Side-chain changes in a minibinder directed at shikimate kinase

The target is shikimate kinase from Mycobacteriales, an enzyme of the pathway that supplies aromatic amino acids.

Target sequence: MTGEAGGRSDSLPGVRPRVVLIGPPGAGKSTIGRRVAKALGVELYDTDAAIEERTGRTIPDIFAVDGEAAFREIEEQVVVESLHSQSGVVSLGGGAVLSPRTRAALQGHTVVYLELGVGEGLRRTGALNANTSRPLLTGVDPKAKYRELMRIRRPLYREAASIRVRTDGRSPSRVVAAVLDRLGAPREPAETRPERPRRTGARRRSRRGAGRSASPRSGTPPPGAMPAPDQPTTPSGRPAPRSQEPT

The starting binder has 66 residues and three helices: QKFDVDIAEFIFLFFSFLEKYGDNPNFKELLKKFLDSFYKYLLKYLDEKDAKEFMKAFKKAIKKFQ

Predicted complex (target, then binder):
Amino acid sequence: MTGEAGGRSDSLPGVRPRVVLIGPPGAGKSTIGRRVAKALGVELYDTDAAIEERTGRTIPDIFAVDGEAAFREIEEQVVVESLHSQSGVVSLGGGAVLSPRTRAALQGHTVVYLELGVGEGLRRTGALNANTSRPLLTGVDPKAKYRELMRIRRPLYREAASIRVRTDGRSPSRVVAAVLDRLGAPREPAETRPERPRRTGARRRSRRGAGRSASPRSGTPPPGAMPAPDQPTTPSGRPAPRSQEPT
Amino acid sequence: QKFDVDIAEFIFLFFSFLEKYGDNPNFKELLKKFLDSFYKYLLKYLDEKDAKEFMKAFKKAIKKFQ
């Protein structure tokens, strides 16, 4: 019988991210993740940043010197580890879903896919959209490559996601509101003030102080029984409104 | 085959780089480091002449972000 569950790999189900963000470049994972984390009173853990901190190297350098497979192995390890060690918002790199192990590890987690159409993604990154739509001399067309990567990855994002939130045509504020709503959390406090220019991200977020944790999300009981206990354990707690309808 | 796939991944890394660092005050310095890594990668598959030509075309294609 070895019917022994022997593995107690997740014997501590209380340590898991409040939410995991996935999606392509241009979807706003950094901006949306920061604001969602602030609204929830938790930290943002960016797995790309963690890879660079752990290795002391930039991701492009790891990729260029050691190759994609070596990078993906490090990425997979960092991502899977974060699902057992982080309790806030975890954002994944755009290629993390290529790993079957990562996709398996995401099952049962609250995973928000920030959806972005290819055309809007090219515009938001602004990288190669404008007057240089001609292919490069070696036949490499960055716009065409972006489209091909999205064709490959979009099914994987959809498979991994438990929640999908469209970002096309929406302000960051509306996307944050939609994410928080799907999480059953209070609305973001009055939107982020102009008093924080573009530099507030890395330096201020990392030390996140007490914030407004005093405005708990439990302050908005919906009609009915918001005080219903949250089911923290992995397989219970099916939230099931009549149809799981994201918008 | 492998070169085409790896180039596509580097272009995806570039878009991720823009999303993360596009508003960073040190963007130009960070971009130089990215481009140096990309060039190093190209040298695995292209001779120096072709790699330089590729990088010149790529830099021209992304010039609006500098």
């Amino acid at each position: 019988m070895t019917g022994e569950a022997g593995g107690r790999s997740d014997s501590l189900p209380g340590v898991r991210p409040r939410v995991v963000l996935i999606g392509p470049p241009g979807a706003g994972k950094s901006t949306i993740g920061r604001r969602v984390a602030k609204a929830l009173g938790v930290e943002l853990y960016d797995t790309d940043a963690a890879i660079e901190e752990r290795t002391g190297r930039t991701i492009p350098d790891i990729f260029a010197v050691d190759g994609e497979a070596a990078f993906r192995e490090i990425e997979e390890q960092v991502v899977v580890e974060s699902l057992h060690s982080q309790s806030g918002v975890v954002s994944l790199g755009g290629g993390a879903v290529l790993s079957p192990r990562t996709r398996a590890a995401l099952q049962g987690h609250t995973v928000v896919y920030l959806e972005l159409g290819v055309g809007e993604g090219l515009r938001r990154t602004g990288a190669l959209n404008a007057n240089t739509s001609r292919p490069l001399l070696t036949g490499v067309d960055p716009k065409a490559k972006y489209r091909e990567l999205m064709r490959i990855r979009r099914p994987l994002y959809r498979e991994a996601a438990s929640i999908r939130v469209r970002t096309d045509g929406r302000s960051p504020s509306r996307v944050v509101a939609a994410v928080l709503d799907r999480l059953g959390a209070p609305r973001e406090p009055a939107e982020t003030r102009p008093e924080r220019p573009r530099r507030t991200g890395a330096r201020r977020r990392s030390r996140r102080g007490a914030g407004r944790s005093a405005s708990p999300r439990s302050g908005t009981p919906p009609p009915g029984a918001m005080p219903a206990p949250d089911q923290p354990t992995t397989p219970s707690g099916r939230p099931a409104p009549r149809s799981q309808e994201p918008t | 085959q492998k070169f085409d796939v790896d180039i596509a991944e580097f272009i995806f890394l570039f878009f991720s780089f823009l999303e993360k660092y596009g508003d960073n005050p040190n963007f130009k310095e960070l971009l130089k480091k990215f481009l140096d890594s990309f060039y190093k990668y190209l040298l695995k598959y292209l001779d120096e002449k072709d790699a330089k030509e590729f990088m010149k075309a790529f830099k021209k294609a992304i010039k609006k972000f500098q």

The site includes the target's loop and helix from Pro25 to Thr31, a helical region from Ile59 to Arg72, the stretch from Arg124 to Arg153, and the C-terminal tail. All structures and shifts in binding described here are computational predictions, and none has been checked by measurement. Each design alters the working design, meaning the best binder so far, which at first is the starting sequence.

Design 1. The F15W, L18F variant is predicted to reduce binding. On the binder's first helix, Phe15 lies against target Pro25, Thr125 and Leu128. The larger Trp15 reaches target Arg124 but loses Leu128 as the binder shifts, suggesting a poorer fit for the indole ring. Binder position 18 makes no stable contact with either side chain.

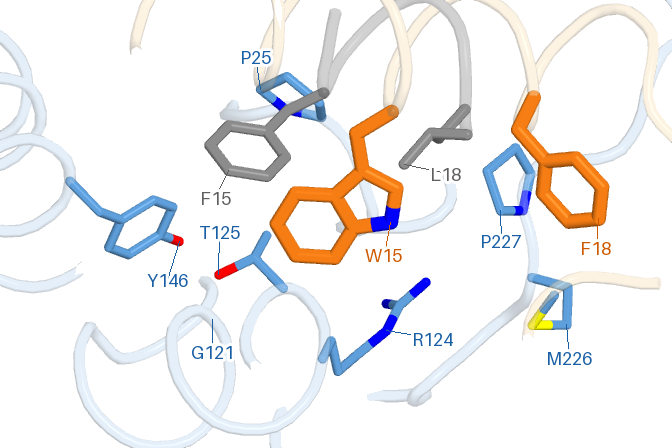
F15W and L18F near target Pro25, Arg124 and Thr125, with old side chains in gray, new ones in orange and target residues in blue. Each close-up shows one of several predicted models, with close polar atoms joined by dashes; the description keeps to bonds found in a majority of the models.

Design 2. If E19Q, F58Y and F65H are introduced, predicted binding is severely impaired. No reliable binding arrangement emerges, so the new contacts are unknown. In the working design, binder Glu19 hydrogen-bonds to the backbone of target Gly26, Gly28 and Lys29. Such glycine-rich kinase loops normally hold phosphate and may prefer a carboxylate to a neutral amide. Binder Phe58, which rests on target Leu128, and the peripheral Phe65 are replaced too, so the cause is not isolated.

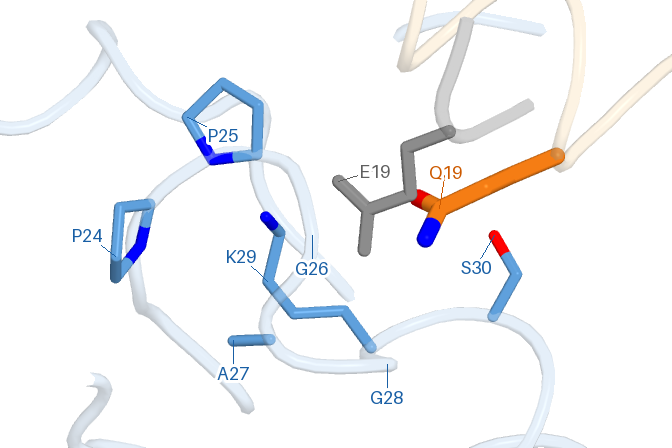
E19Q beside the target segment from Pro24 to Ser30.

Design 3. D23T, Y41N and K60Y, compared with the working design, are predicted to lower affinity sharply. Again the complex cannot be modelled with confidence. Of the replaced binder residues, only Tyr41 on the second helix has a stable contact, with target Ala64. Asparagine would cover that methyl group less well, although effects on the binder's own fold are also possible.

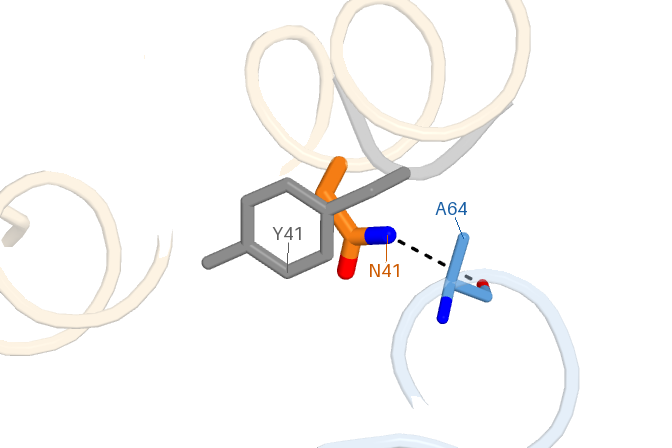
Y41N beside target Ala64.

Design 4. The F10Y, Y41L, F54P variant does essentially nothing to predicted binding, and the working design stays. Binder Phe10 covers target Pro60, Phe63 and Ala64, whereas Tyr10 keeps only Pro60. Binder Leu41 still meets target Ala64, and position 54 remains marginal to the interface. A new hydrogen bond from binder Ser37 to target Asp61 may offset the lost packing.

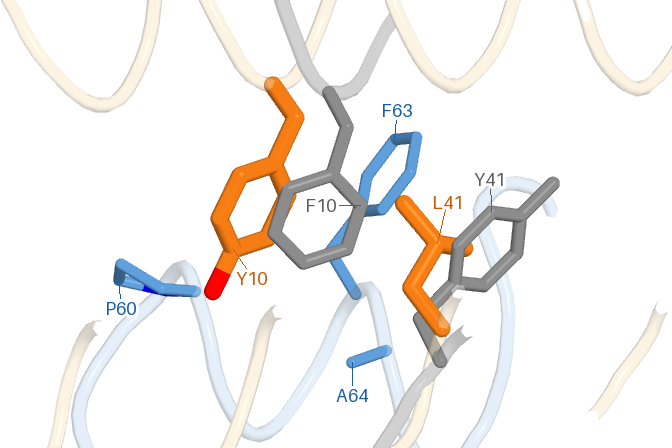
F10Y and Y41L with target Pro60, Phe63 and Ala64.

Design 5. With E19Q, A57S and F65Y, the predicted result is weaker binding. Binder Gln19 only grazes target Pro25 and Gly26, and the backbone hydrogen bonds of Glu19 are gone. Neither Ser57 nor Tyr65 on the binder's third helix holds a contact. Loss of the carboxylate is the likeliest explanation, consistent with design 2.

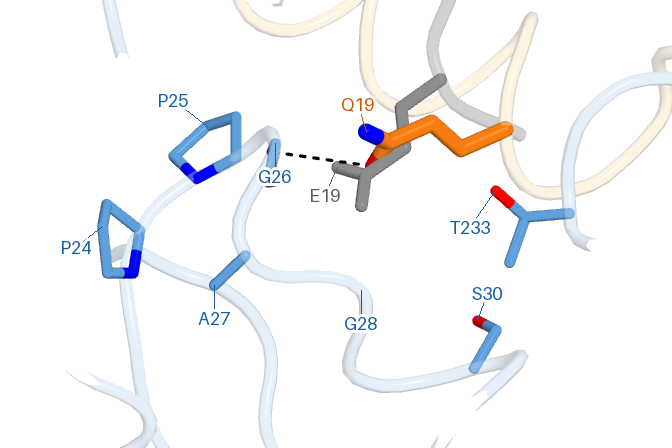
E19Q near target Pro25, Gly26 and Gly28.

Design 6. F15Y, K44M and F54Y are together predicted to reduce affinity. Binder Tyr15 hydrogen-bonds to the backbone of target Arg124 but leaves Pro25, while Tyr54 gains target Thr132 and Thr138. Binder Met44 lacks the amino group through which Lys44 bonds to the backbone of target Ala64 and Val65. The new contacts apparently do not repay these losses.

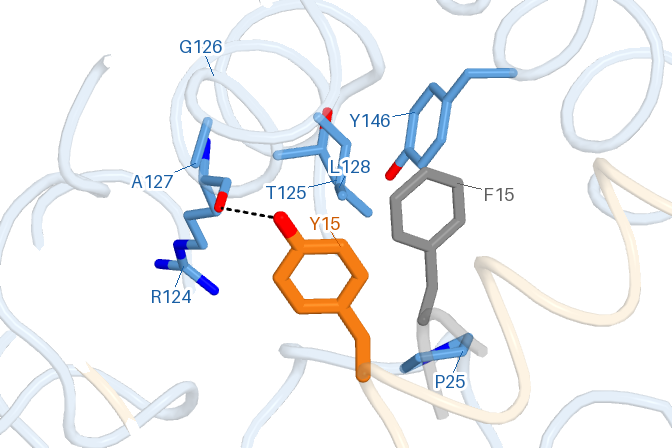
F15Y among target Pro25, Arg124, Thr125 and Leu128.

Design 7. The F15A, E19D, F34L variant greatly reduces predicted binding. Binder Ala15 retains only target Thr125. Binder Asp19 keeps the charge but bonds only to target Gly26, suggesting that the length of glutamate also matters. Binder Leu34 preserves the contact with target Pro60. The shifted binder gains contacts elsewhere, including a salt bridge from its Glu53 to target Arg134, but these seem insufficient.

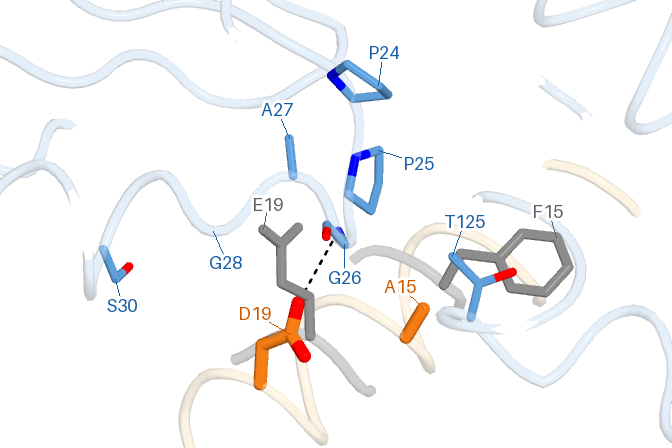
E19D and F15A near target Pro25, Gly26 and Thr125.

Design 8. Introducing A8F and F10Y impairs predicted binding. Binder Ala8 sits against target Lys145 and Leu149, whereas Phe8 trades Leu149 for Val140 and Pro142. Binder Tyr10 bonds to the backbone of target Pro60 but loses Ala64. The binder moves and its Glu19 releases target Gly26, perhaps because a ring at position 8 is too bulky.

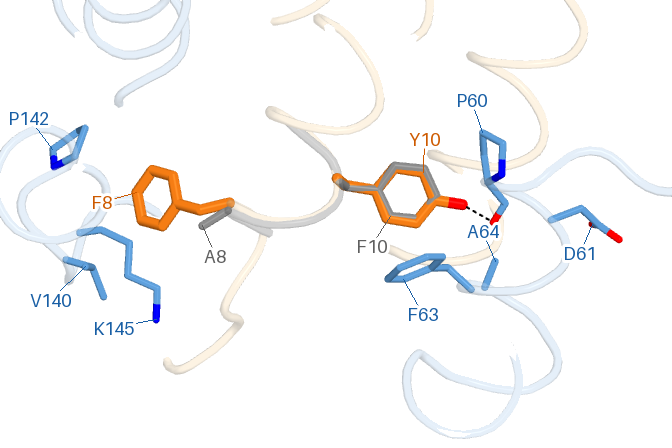
A8F and F10Y near target Pro60, Phe63, Pro142 and Lys145, with the old binder superimposed on the new pose.

Design 9. E9I, F15T and F65Y are predicted to leave affinity about the same, and are not kept. Binder Glu9 forms salt bridges with target Arg72 and Arg153 but also lies near the like-charged Glu68. Ile9 removes both attraction and repulsion while still touching target Phe63. Binder Thr15 loses target Leu128, and Tyr65 has no stable partner. Gains and losses may cancel here.

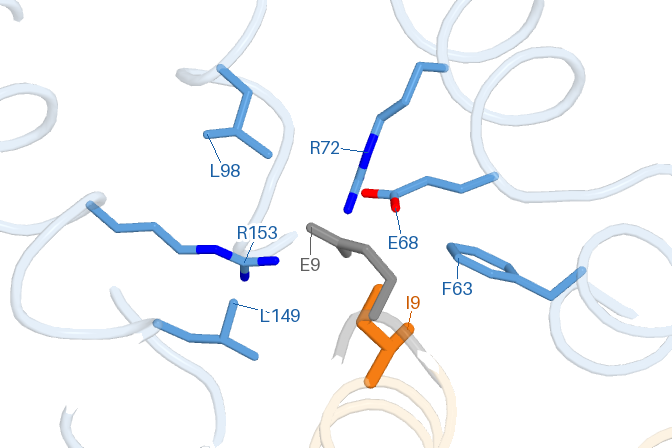
E9I among target Phe63, Glu68, Arg72 and Arg153.

Design 10. The V5H, E9I variant greatly improves predicted binding and becomes the working design. Binder Val5 has no stable contact, whereas His5 hydrogen-bonds to target Glu68. Binder Ile9 again rests on target Phe63. The surroundings of target Glu68 thus gain a donor and lose a competing negative charge, which plausibly outweighs the lost salt bridges and the lost bond from binder Tyr21 to target Glu52. Neither change is tested alone.

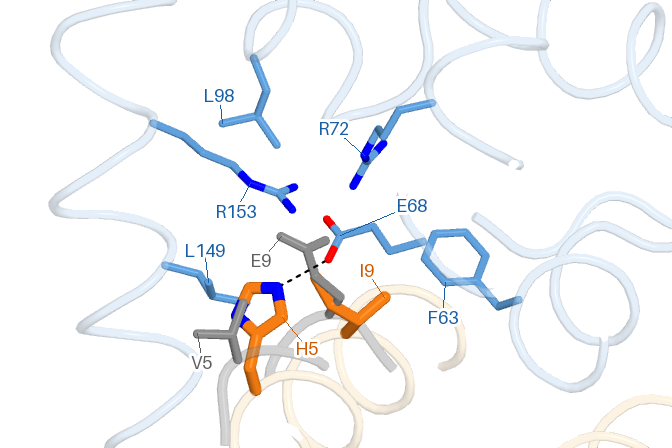
E9I and V5H near target Phe63, Glu68 and Arg72.

Design 11. If S16D and L18V are introduced, predicted binding is essentially unchanged, and neither is retained. Binder Ser16 only brushes the target. Asp16 lies against target Pro25 but brings its charge close to Asp48, which may cancel the benefit. Binder position 18 still has no stable partner.

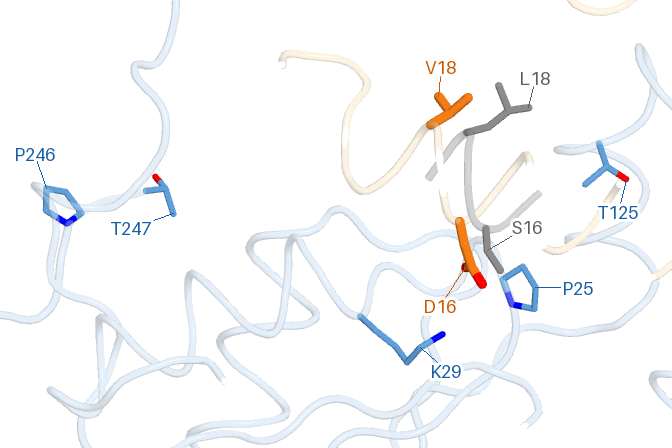
S16D and L18V near target Pro25, Lys29 and Pro246.

Design 12. F15D, Y41S and F58E are predicted to weaken affinity considerably. Binder Asp15 keeps target Thr125 but loses Pro25, and Ser41 still touches target Ala64. Binder Glu58 gains packing on target Leu128 and hydrogen bonds to Asn131. Replacing aromatic rings with small or charged groups probably costs nonpolar burial, and may also destabilize the binder.

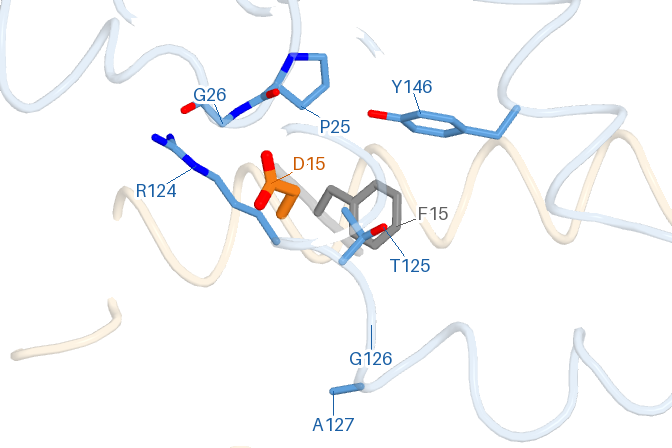
F15D near target Pro25, Arg124 and Thr125.

Design 13. The I7T, L13Y variant lowers predicted binding. Binder Thr7 gives up the contact of Ile7 with target Val140. Binder Leu13 lies against target Pro60, Phe63 and Thr247, but Tyr13 meets only Ile59. Both changes add a hydroxyl at a largely nonpolar surface with no new hydrogen bond, a likely penalty.

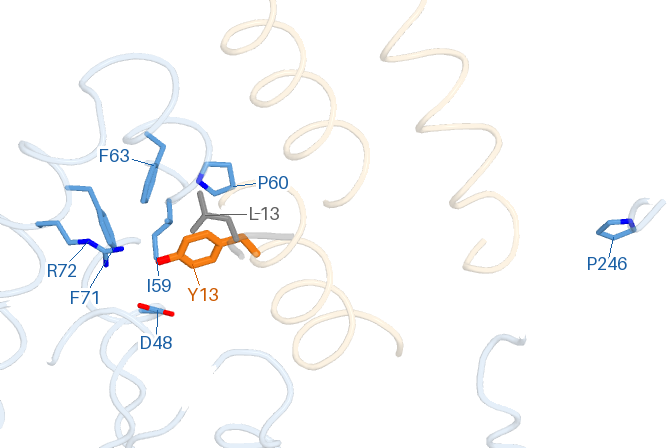
L13Y among target Ile59, Pro60 and Phe63.

Design 14. With A8V, F12M and L13F, predicted binding improves, and all three enter the working design. Binder Val8 extends from target Lys145 to Pro142, Tyr146 and Leu149. Binder Phe13 keeps target Pro60 and Phe63 and adds Ile59, with Glu245 and Pro246 replacing Thr247 as its partners in the tail. Binder Met12 retains target Pro25 and Tyr146 and gains Thr247, but loses Leu149, Met150 and Arg153. Its flexibility may let the enlarged neighbors settle, though the contributions cannot be separated.

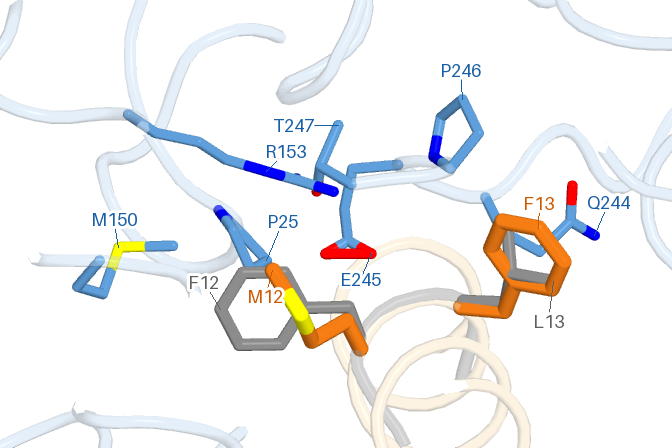
L13F and F12M near target Pro25, Glu245, Pro246 and Thr247, with the old binder superimposed on the new pose.

Design 15. F10M, M12F and S16D, compared with the working design, are predicted to reduce affinity. Binder Met10 loses target Ala64. Binder Phe12 recovers target Leu149, Met150 and Arg153, while Val8 loses target Tyr146. Binder Asp16 bonds to the backbone of target Gly26 and forms a salt bridge with Lys29, but again approaches Asp48, and binder Lys20 exchanges target Asp46 for Glu52. With so many gains, the contacts do not clearly explain the decline.

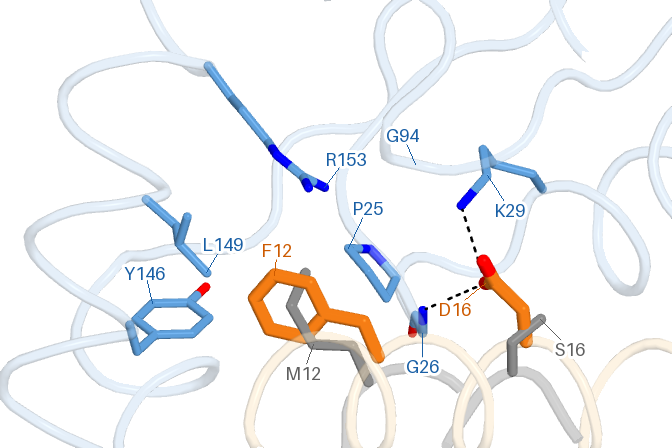
M12F and S16D near target Pro25, Lys29, Tyr146 and Arg153.

Design 16. The I7L, M12F, F15T variant weakens predicted binding. Binder Leu7 gains target Pro142, Phe12 regains its former contacts, and Thr15 exchanges target Arg124 and Leu128 for Pro25 and Thr125. In the shifted complex, binder Phe13 leaves target Pro60 and binder Glu19 leaves target Gly28. Taken with design 15, this suggests that Phe12 fits poorly alongside Val8 and Phe13, although other changes accompany it each time.

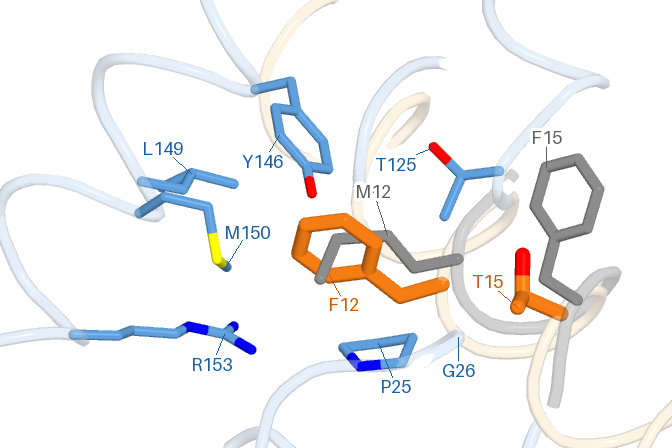
M12F and F15T near target Pro25, Thr125, Tyr146 and Leu149.

Design 17. Introducing D4H, A57Q and F65D impairs predicted binding. Binder His4 keeps target Val140 and adds a hydrogen bond to the backbone of Thr138, while Gln57 settles against target Thr132. Binder Asp65, however, abandons target Ala127 and Leu128, which Phe65 covers in the working design. That loss, together with the broken bond from binder Glu19 to target Lys29, may account for the result.

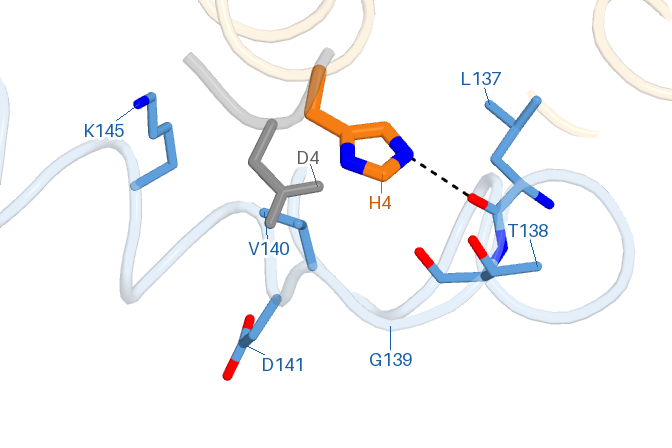
D4H near target Thr138, Val140 and Lys145.

Design 18. L30R and A57D are predicted to preserve affinity, and the working design stands. Binder position 30 has no stable contact before or after. Binder Ala57 only skims target Thr132, whereas Asp57 forms a salt bridge with Arg134. That arginine already contacts binder Glu53, so another partner may add little.

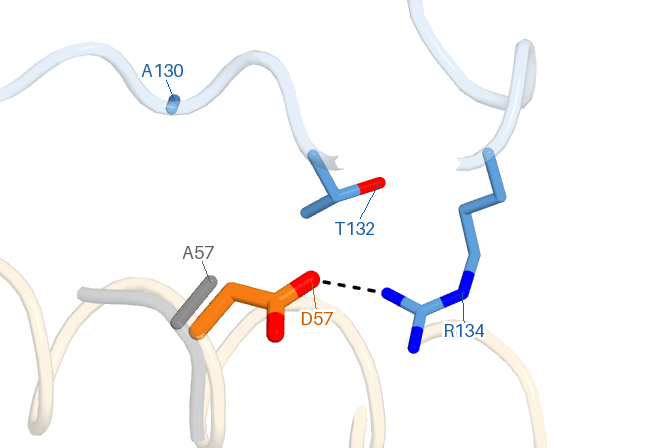
A57D near target Thr132 and Arg134.

The best binder overall is design 14, which carries V5H, A8V, E9I, F12M and L13F. Its interface is modelled with confidence, and it is predicted to bind far better than the starting binder.

Final sequence: QKFDHDIVIFIMFFFSFLEKYGDNPNFKELLKKFLDSFYKYLLKYLDEKDAKEFMKAFKKAIKKFQ

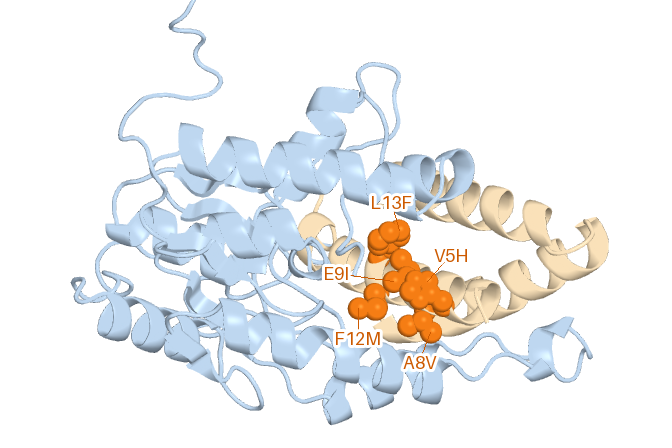
The final complex, with the target in pale blue, the binder in pale orange and side chains that differ from the start as orange spheres.

The predictions favor an interface carried mainly by the binder's first helix, with the caveat that changes were always assessed in groups. Binder Ile9, Phe10 and Phe13 supply nonpolar packing around target Phe63, and His5 offers a hydrogen bond to nearby Glu68. A small branched valine at binder position 8 and a flexible methionine at 12 suit the surface around target Tyr146. Phenylalanine at binder position 15 is not bettered by larger, smaller or polar residues. Binder position 19 appears to need both the charge and the reach of glutamate to engage the target's glycine-rich loop.

Around this core, the favored binder keeps Lys20 against target Asp46 and Asp48, Lys40 against Asp61, and Lys44 against the backbone of Ala64 and Val65. Its nonpolar Phe58, Ala61, Ile62 and Phe65 gather on target Leu128. The predictions argue against a bulky ring at binder position 8, a return to phenylalanine at 12 beside Val8 and Phe13, and polar replacements at 13, 15, 58 or 65. Added acids at binder positions 16 and 57 bring no predicted gain, even when they form a salt bridge.